Mutating a nanobody against a Streptomyces NPCBM/NEW2 domain protein

The target was an NPCBM/NEW2 domain-containing protein from Streptomyces: MEDNDPWNYETGKARINAEDHLRTLLGNKGEASATWQLDRKYASFVTRLGVTDESATGDSVVFTIKVDDQPPREITMGPGQAPESVTVDLTGAFRVIFRVENARIGQTLGIGAWIDPVLTK

The starting nanobody, numbered sequentially along its chain, was: QVQLVESGGGLVQPGGSLRLSCVASGFTFSNYQMNWFRQAPGKEREFVAGVYGSRSTTYYADSVKGRFTVSRDDAKNTVYLQMNSLKPEDTGVYYCKRWDIDLDRYLWGQGTQVTVSS

The predicted pose of the binder on its target:
């Protein structure tokens, strides 16, 4: 792993607010980021956000969504919080960056999850 | 175009103090973590302290808790590390690290040398 590259998401099952979710992208290292090239092919990005139950004593996490040069959208989630639904308009967009990170380092990790993330046309 | 520049390092006696600065240029200071790491010769970089976004939440490695204080000044795009009660084991090159939202990459500064010795 290069020192300049963010951690990749890991795919998998996660338990969030006492419910199992089968298709999640997880920031298991306390942070993760990905860039998707959209090439103006998609209309929306749809997902839910959550913090895993194994993070019950962990910190809050911040989810960031950045579409092209638009101002970023940031959403903070804490352990035990019900999943939050998010829809992002991607009409005409070339790329989207989506990142999750812990609010702090060196404490009990909060593990953030993108639940059932999907690009629609 | 995006740069992080550390300053304020130097030679100091055990028990002394230094204040490091990390100035960011080329992007807007925001809710992203900005962290201090250090590297002693022959060792890997290790986390020292961090501050998160607009909430001013701070974290410290166990070895520096109670001695170091991190703070930020968003108007100046600057993060500070106040280092008190310095010990020889604090010797190393101190780096700041920040995620660049436009590049989706971490940026590191060039580092500033801190030497604690009699």
């Amino acid at each position: 792993m290069e020192d300049n590259d963010p951690w990749n998401y890991e795919t998998g099952k996660a338990r969030i607010n006492a419910e199992d979710h089968l298709r999640t992208l997880l920031g298991n290292k306390g942070e993760a980021s990905a860039t998707w090239q959209l090439d103006r092919k998609y209309a929306s990005f749809v997902t839910r956000l959550g913090v895993t139950d194994e993070s019950a004593t962990g910190d809050s996490v911040v989810f960031t969504i950045k579409v092209d040069d638009q101002p970023p959208r940031e959403i903070t989630m804490g352990p035990g919080q019900a999943p939050e639904s998010v829809t992002v308009d991607l009409t005409g967009a070339f790329r989207v960056i989506f990142r999750v990170e812990n609010a702090r380092i060196g404490q009990t990790l909060g593990i953030g999850a993108w639940i059932d993330p999907v690009l629609t046309k | 175009q995006v740069q992080l520049v550390e300053s304020g390092g130097g030679l100091v006696q055990p028990g002394g103090s230094l204040r490091l600065s990390c100035v960011a240029s080329g992007f807007t200071f925001s809710n992203y973590q900005m962290n201090w790491f250090r590297q002693a010769p022959g060792k890997e970089r290790e986390f020292v302290a961090g501050v998160y976004g607009s909430r001013s939440t701070t974290y410290y490695a166990d070895s520096v808790k109670g001695r170091f204080t991190v703070s930020r000044d968003d108007a100046k795009n600057t993060v500070y590390l106040q280092m008190n009660s310095l010990k020889p084991e604090d010797t190393g090159v101190y780096y700041c690290k920040r995620w660049d939202i436009d590049l989706d990459r971490y940026l590191w500064g060039q580092g500033t040398q801190v030497t604690v010795s009699s």

All structures and binding changes here are a computational model's predictions, not observations.

The first trial was Y59F/D104N. The binder's Y59, in CDR2, rested against target A103 and R104, while its D104, in CDR3, hydrogen-bonded to target S33 and T35 and touched I97. The predicted effect was to reduce binding relative to the starting design. The model could not place the variant reliably, so the cost of losing a hydroxyl or a charge could not be traced.

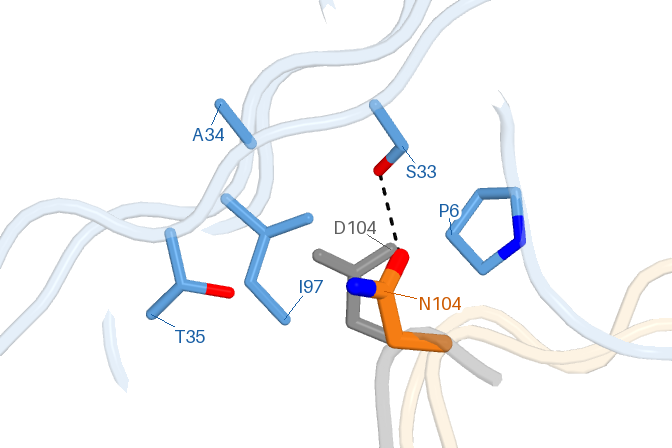
D104N near target S33, T35 and I97, with the old side chain in gray, the new one in orange and target residues in blue. Dashes in these pictures mark polar contacts in a single prediction; a bond that most other predictions lack is treated as absent in the text.

Next came N31G/Y59F/Y106N. Besides Y59, this changed N31 in CDR1, which touched target E74, and Y106 in CDR3, which lay against target N4, P6 and E31 and hydrogen-bonded to N4, E31 and R99. This binder was predicted to stick worse than the current lead, still the starting design. Its placement was uncertain. Asparagine lacks tyrosine's reach and broad face, making Y106N a plausible but unisolated cause.

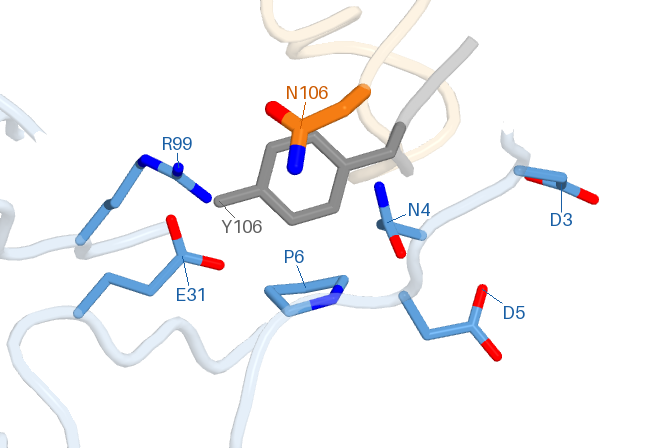
Y106N near target N4, P6, E31 and R99.

Trial 3 was N31G/Q33R/W99Y. Along with N31, it replaced Q33 in CDR1, which hydrogen-bonded to the backbone of target N102 and touched I105, and W99 in CDR3, which leaned on target I97 and R99. The variant was expected to bind less tightly than the current lead. No dependable complex emerged to show why.

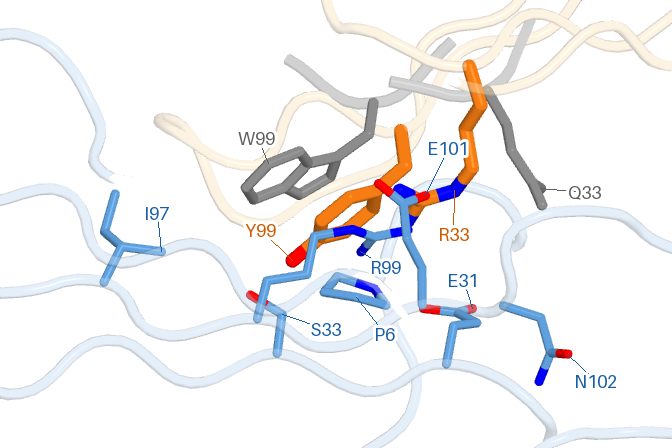
Q33R/W99Y laid onto the earlier design's pose, near target I97, R99, E101 and N102.

Trial 4 took Q33R alone, putting a long, positive side chain where glutamine had met target N102 and I105. Predicted affinity turned out lower. With the pose unresolved, one can only infer that arginine did not suit these particular surroundings.

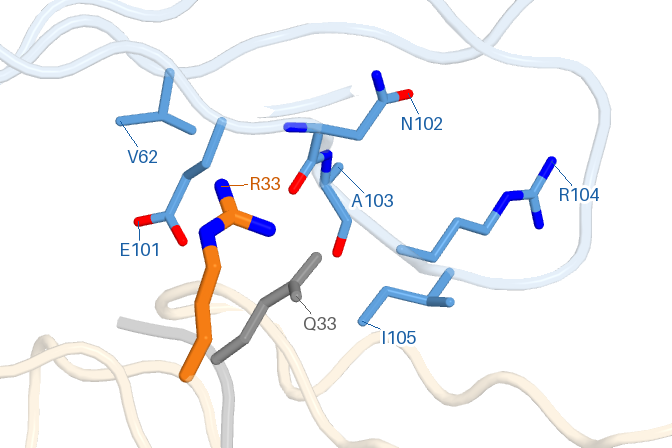
Q33R laid onto the earlier design's pose, near target E101, N102 and I105.

Trial 5 was Y52S/I101L/D102Y. In CDR2, Y52 covered target V62, E101 and A103. In CDR3, I101 touched target K66 and P72, and D102 formed a salt bridge with K66 and a backbone hydrogen bond to R95. The mutations rendered the binder less potent in the model, which found no convincing way to dock it. Tyrosine cannot replace the charge pairing with K66, though the other changes may also have mattered.

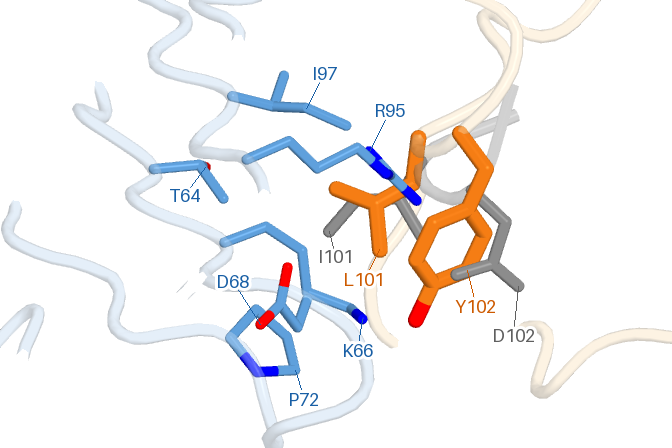
I101L/D102Y laid onto the earlier design's pose, near target K66, P72 and R95.

Y52L/D104N followed, altering the ring over target V62, E101 and A103 and the aspartate bonded to target S33 and T35. With these in place, the binder was predicted to hold the target more loosely. Its position was again doubtful, and neither mutation could be singled out.

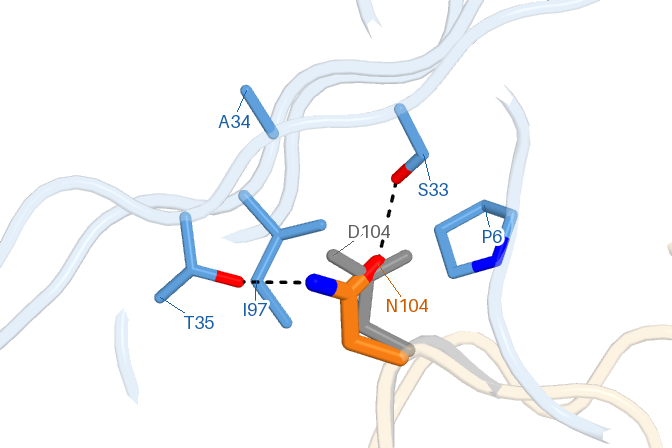
D104N near target S33, T35 and I97.

Trial 7, Y32D, changed a CDR1 tyrosine that only grazed target E74. Its computed effect was to reduce binding. There was no trustworthy pose, but a negative charge near that glutamate could be repulsive, and the ring may have helped support the loop.

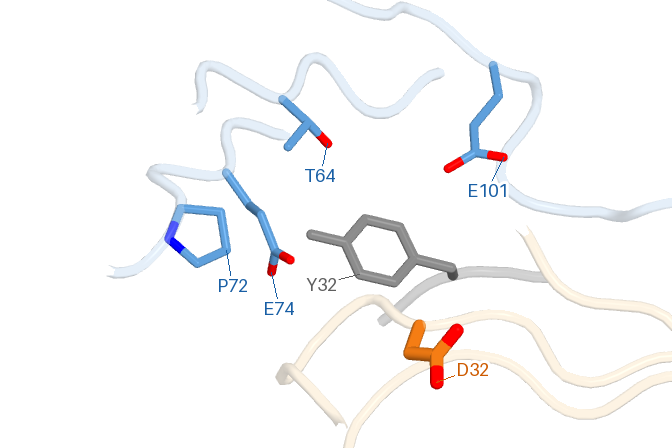
Y32D near target P72, E74 and E101.

Trial 8 paired Q33R with Y106N, replacing the glutamine beside target N102 and I105 and the tyrosine spanning target N4, P6, E31 and R99. This binder was predicted to stick worse than the current lead and could not be positioned with confidence. Since Q33R had already lost on its own, the result said little about position 106.

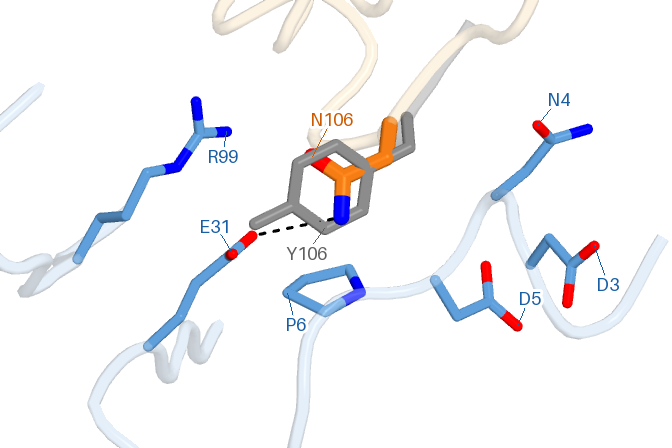
Y106N near target N4, P6, E31 and R99.

Trial 9 was N31E, at the asparagine touching target E74. The variant was expected to bind less tightly than the current lead. Its binding geometry was unclear, though repulsion between neighbouring glutamates would be a reasonable explanation.

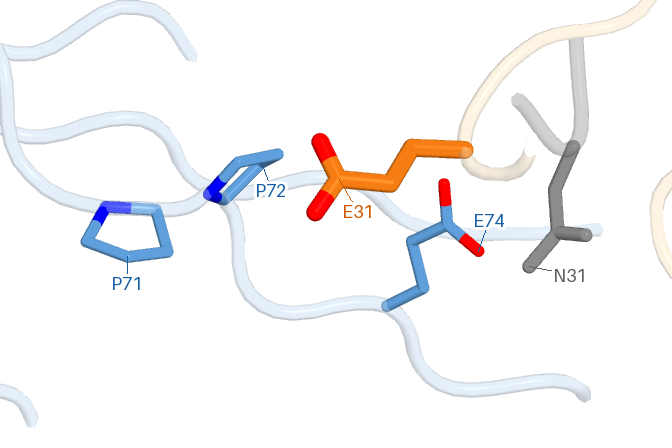
N31E near target P71, P72 and E74.

Trial 10 combined N31G/Q33R/Y52L. The old residues touched target E74, the N102 and I105 region, and the V62, E101 and A103 patch, respectively. Predicted affinity turned out higher, and the variant became the current lead.

The nanobody shifted on the target. Its R33 formed a salt bridge with target E101, hydrogen-bonded to the backbone of N102 and A103, and lay against A103 and I105. Binder L52 touched target V62 and E74, while G31 only brushed P72 and E74. Binder Y32, F37 and F47 gained contacts with target P72, I105 and R104, respectively, while CDR3 lost some with I97, P72 and T35. The smaller leucine may have cleared room for arginine beside target E101 and A103, which would explain why Q33R had lost whenever Y52 was present. No mutation could take sole credit.

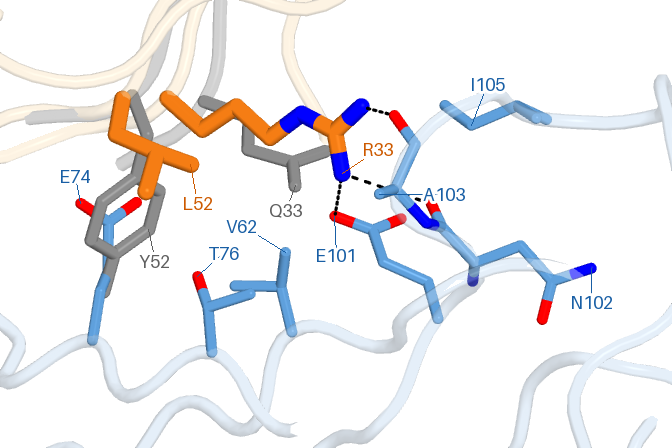
Q33R/Y52L near target V62, E74, E101, N102 and A103, with the old binder laid onto the new pose.

Trial 11 added Y59V/D104N to that lead. Binder Y59 now touched target V62, A103 and R104 and hydrogen-bonded to T76, while D104 bonded to target S33. The pair rendered the binder less potent in the prediction, with no reliable pose. Valine may have been too short to cover the tyrosine's patch, although it was not tested alone.

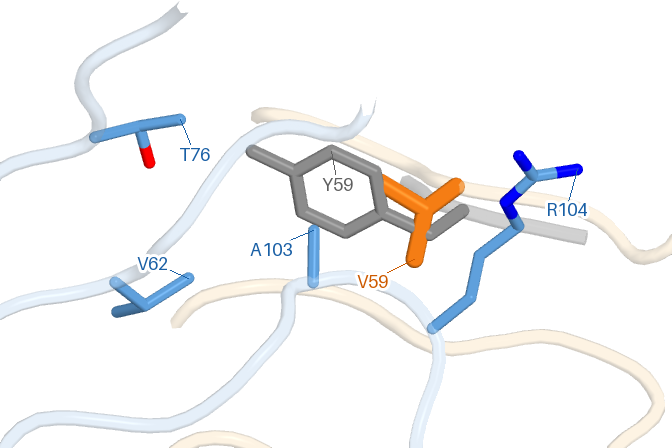
Y59V near target V62, T76, A103 and R104.

Trial 12 was S54T/D104N. Binder S54, in CDR2, made only glancing contact with target E74, and D104 still bonded to target S33. With both mutations adopted, the binder was predicted to bind far more tightly, and it became the current lead. Its T54 nestled against target E74, hydrogen-bonding through both backbone and side chain, while N104 gave up target S33 and touched P6. Threonine's branching may have steadied its hydroxyl, and removing a negative charge may have suited the target's acidic N-terminus. D104N had also appeared in losing variants, and the two contributions were not separated.

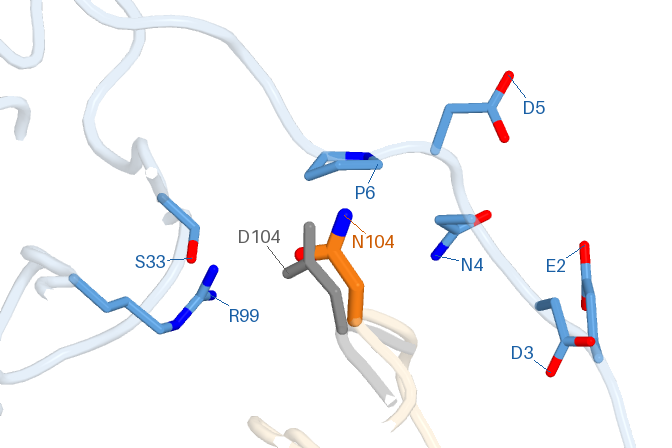
D104N near target D3, D5, P6 and S33.

Trial 13, Y32L, replaced the ring now resting on target P72. The predicted effect was to reduce binding relative to the current lead. Leucine kept no lasting contact with the target. Aromatic rings stack well against proline, and the shorter side chain probably could not reach it.

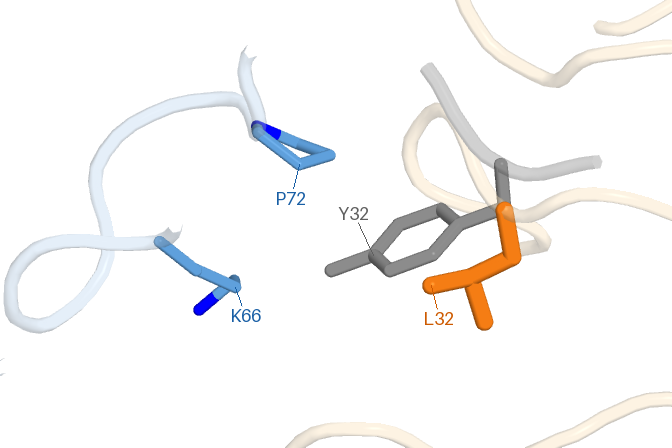
Y32L near target K66 and P72.

Trial 14 was Y59F/W99Y/L107Y. Binder Y59 touched target V62 and A103 and hydrogen-bonded to T76, W99 lay against target P6 and R99, and L107, in CDR3, skimmed target M1. This binder was predicted to stick better than the current lead and replaced it.

Binder F59 retained the contacts with V62 and A103 without the bond to T76. Y99 kept tryptophan's neighbours and added hydrogen bonds to target S33 and R99, and Y107 met target E2, although binder F47 lost contact with target Q107. The added polar contacts may have helped, but the gain belonged to the set. Both Y59F and W99Y had been in losing combinations on the starting design.

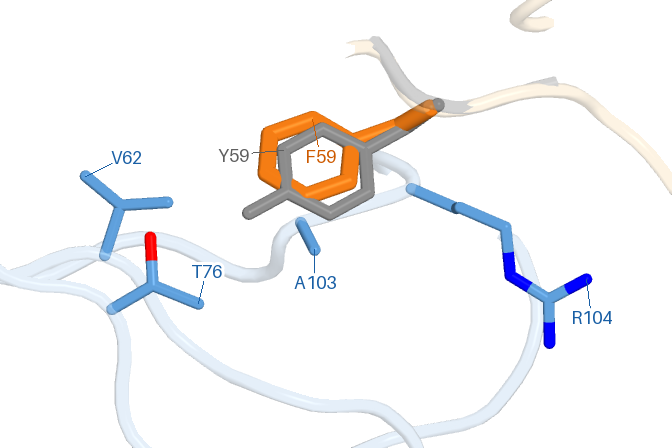
Y59F near target V62, T76 and A103.

Trial 15 was T54K/I101V. Binder T54 was hydrogen-bonded to target E74, and I101 sat among target T64, K66 and I97. The variant was expected to bind less tightly than the current lead. Despite its opposite charge, K54 scarcely reached E74, and the hydrogen bonds disappeared. V101 lost target T64, while binder F47 regained target Q107. Both substitutions seemed to loosen a close fit, so either could have been responsible.

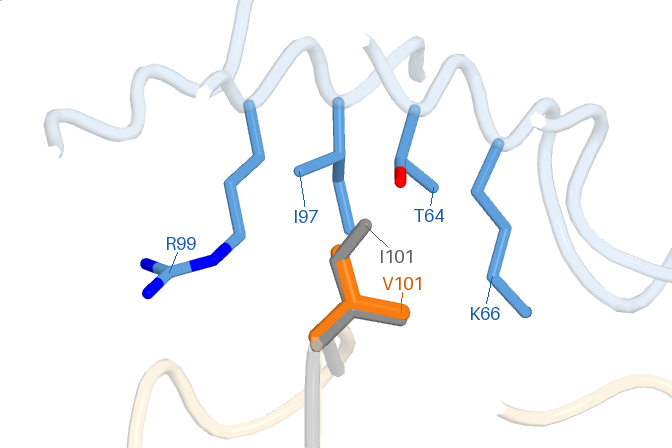
I101V near target T64, K66 and I97.

Trial 16 was N104R, at the asparagine touching target P6. Predicted affinity turned out higher, and the mutation was kept. The arginine formed a salt bridge and a backbone-to-backbone hydrogen bond with target D5, bonded to N8 and to the backbone of W7 and S33, and rested against S33. Binder Y99 exchanged its bond to target S33 for one to D5. As the only mutation, N104R earned the credit, probably because its length and positive charge suited this acidic, polar loop.

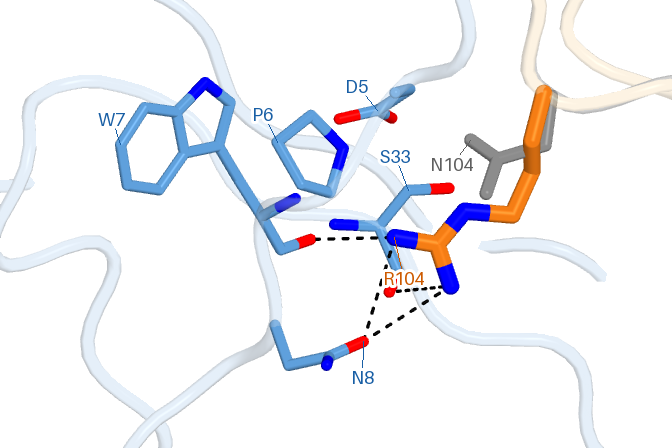
N104R near target D5, W7, N8 and S33.

That variant was the best overall, with a confidently modelled interface and far stronger predicted binding than the start. It carried N31G/Q33R/Y52L/S54T/Y59F/W99Y/D104R/L107Y.

Its sequence was: QVQLVESGGGLVQPGGSLRLSCVASGFTFSGYRMNWFRQAPGKEREFVAGVLGTRSTTFYADSVKGRFTVSRDDAKNTVYLQMNSLKPEDTGVYYCKRYDIDLRRYYWGQGTQVTVSS

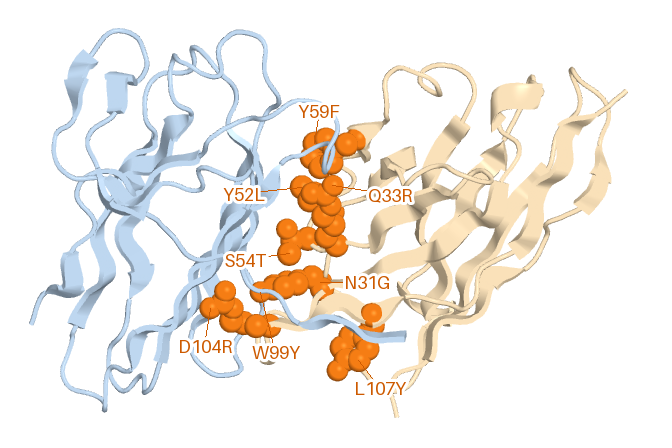
The whole final complex, with the target in pale blue, the binder in pale orange and side chains that differ from the start as orange spheres.

For this target, the predictions favored well-placed charge partners: arginine at binder position 104 for target D5, and arginine at 33 for target E101, the latter only in the company of G31 and L52. The binder's D102 stayed paired with target K66. Target E74 was best served by a short hydrogen-bonding threonine at binder position 54.

Around these, the favored design used aromatic rings at binder position 32 against target P72, at 59 over V62 and A103, and at 37 and 47 against I105, with isoleucine at 101 filling the space by target T64, K66 and I97. Tyrosines at binder positions 99 and 106 hydrogen-bonded to target R99, while binder residues 105 to 108 lined the target's N-terminus.

The predictions argued against acidic residues at binder positions 31 and 32, and against trading the ring at 32 for leucine. Less firmly, because they came in combinations, they disfavored lysine at 54, valine at 59 or 101, and losing D102 or Y106. Several mutations in the best design had first appeared in losing variants, so each side chain's value had to be judged alongside its neighbours.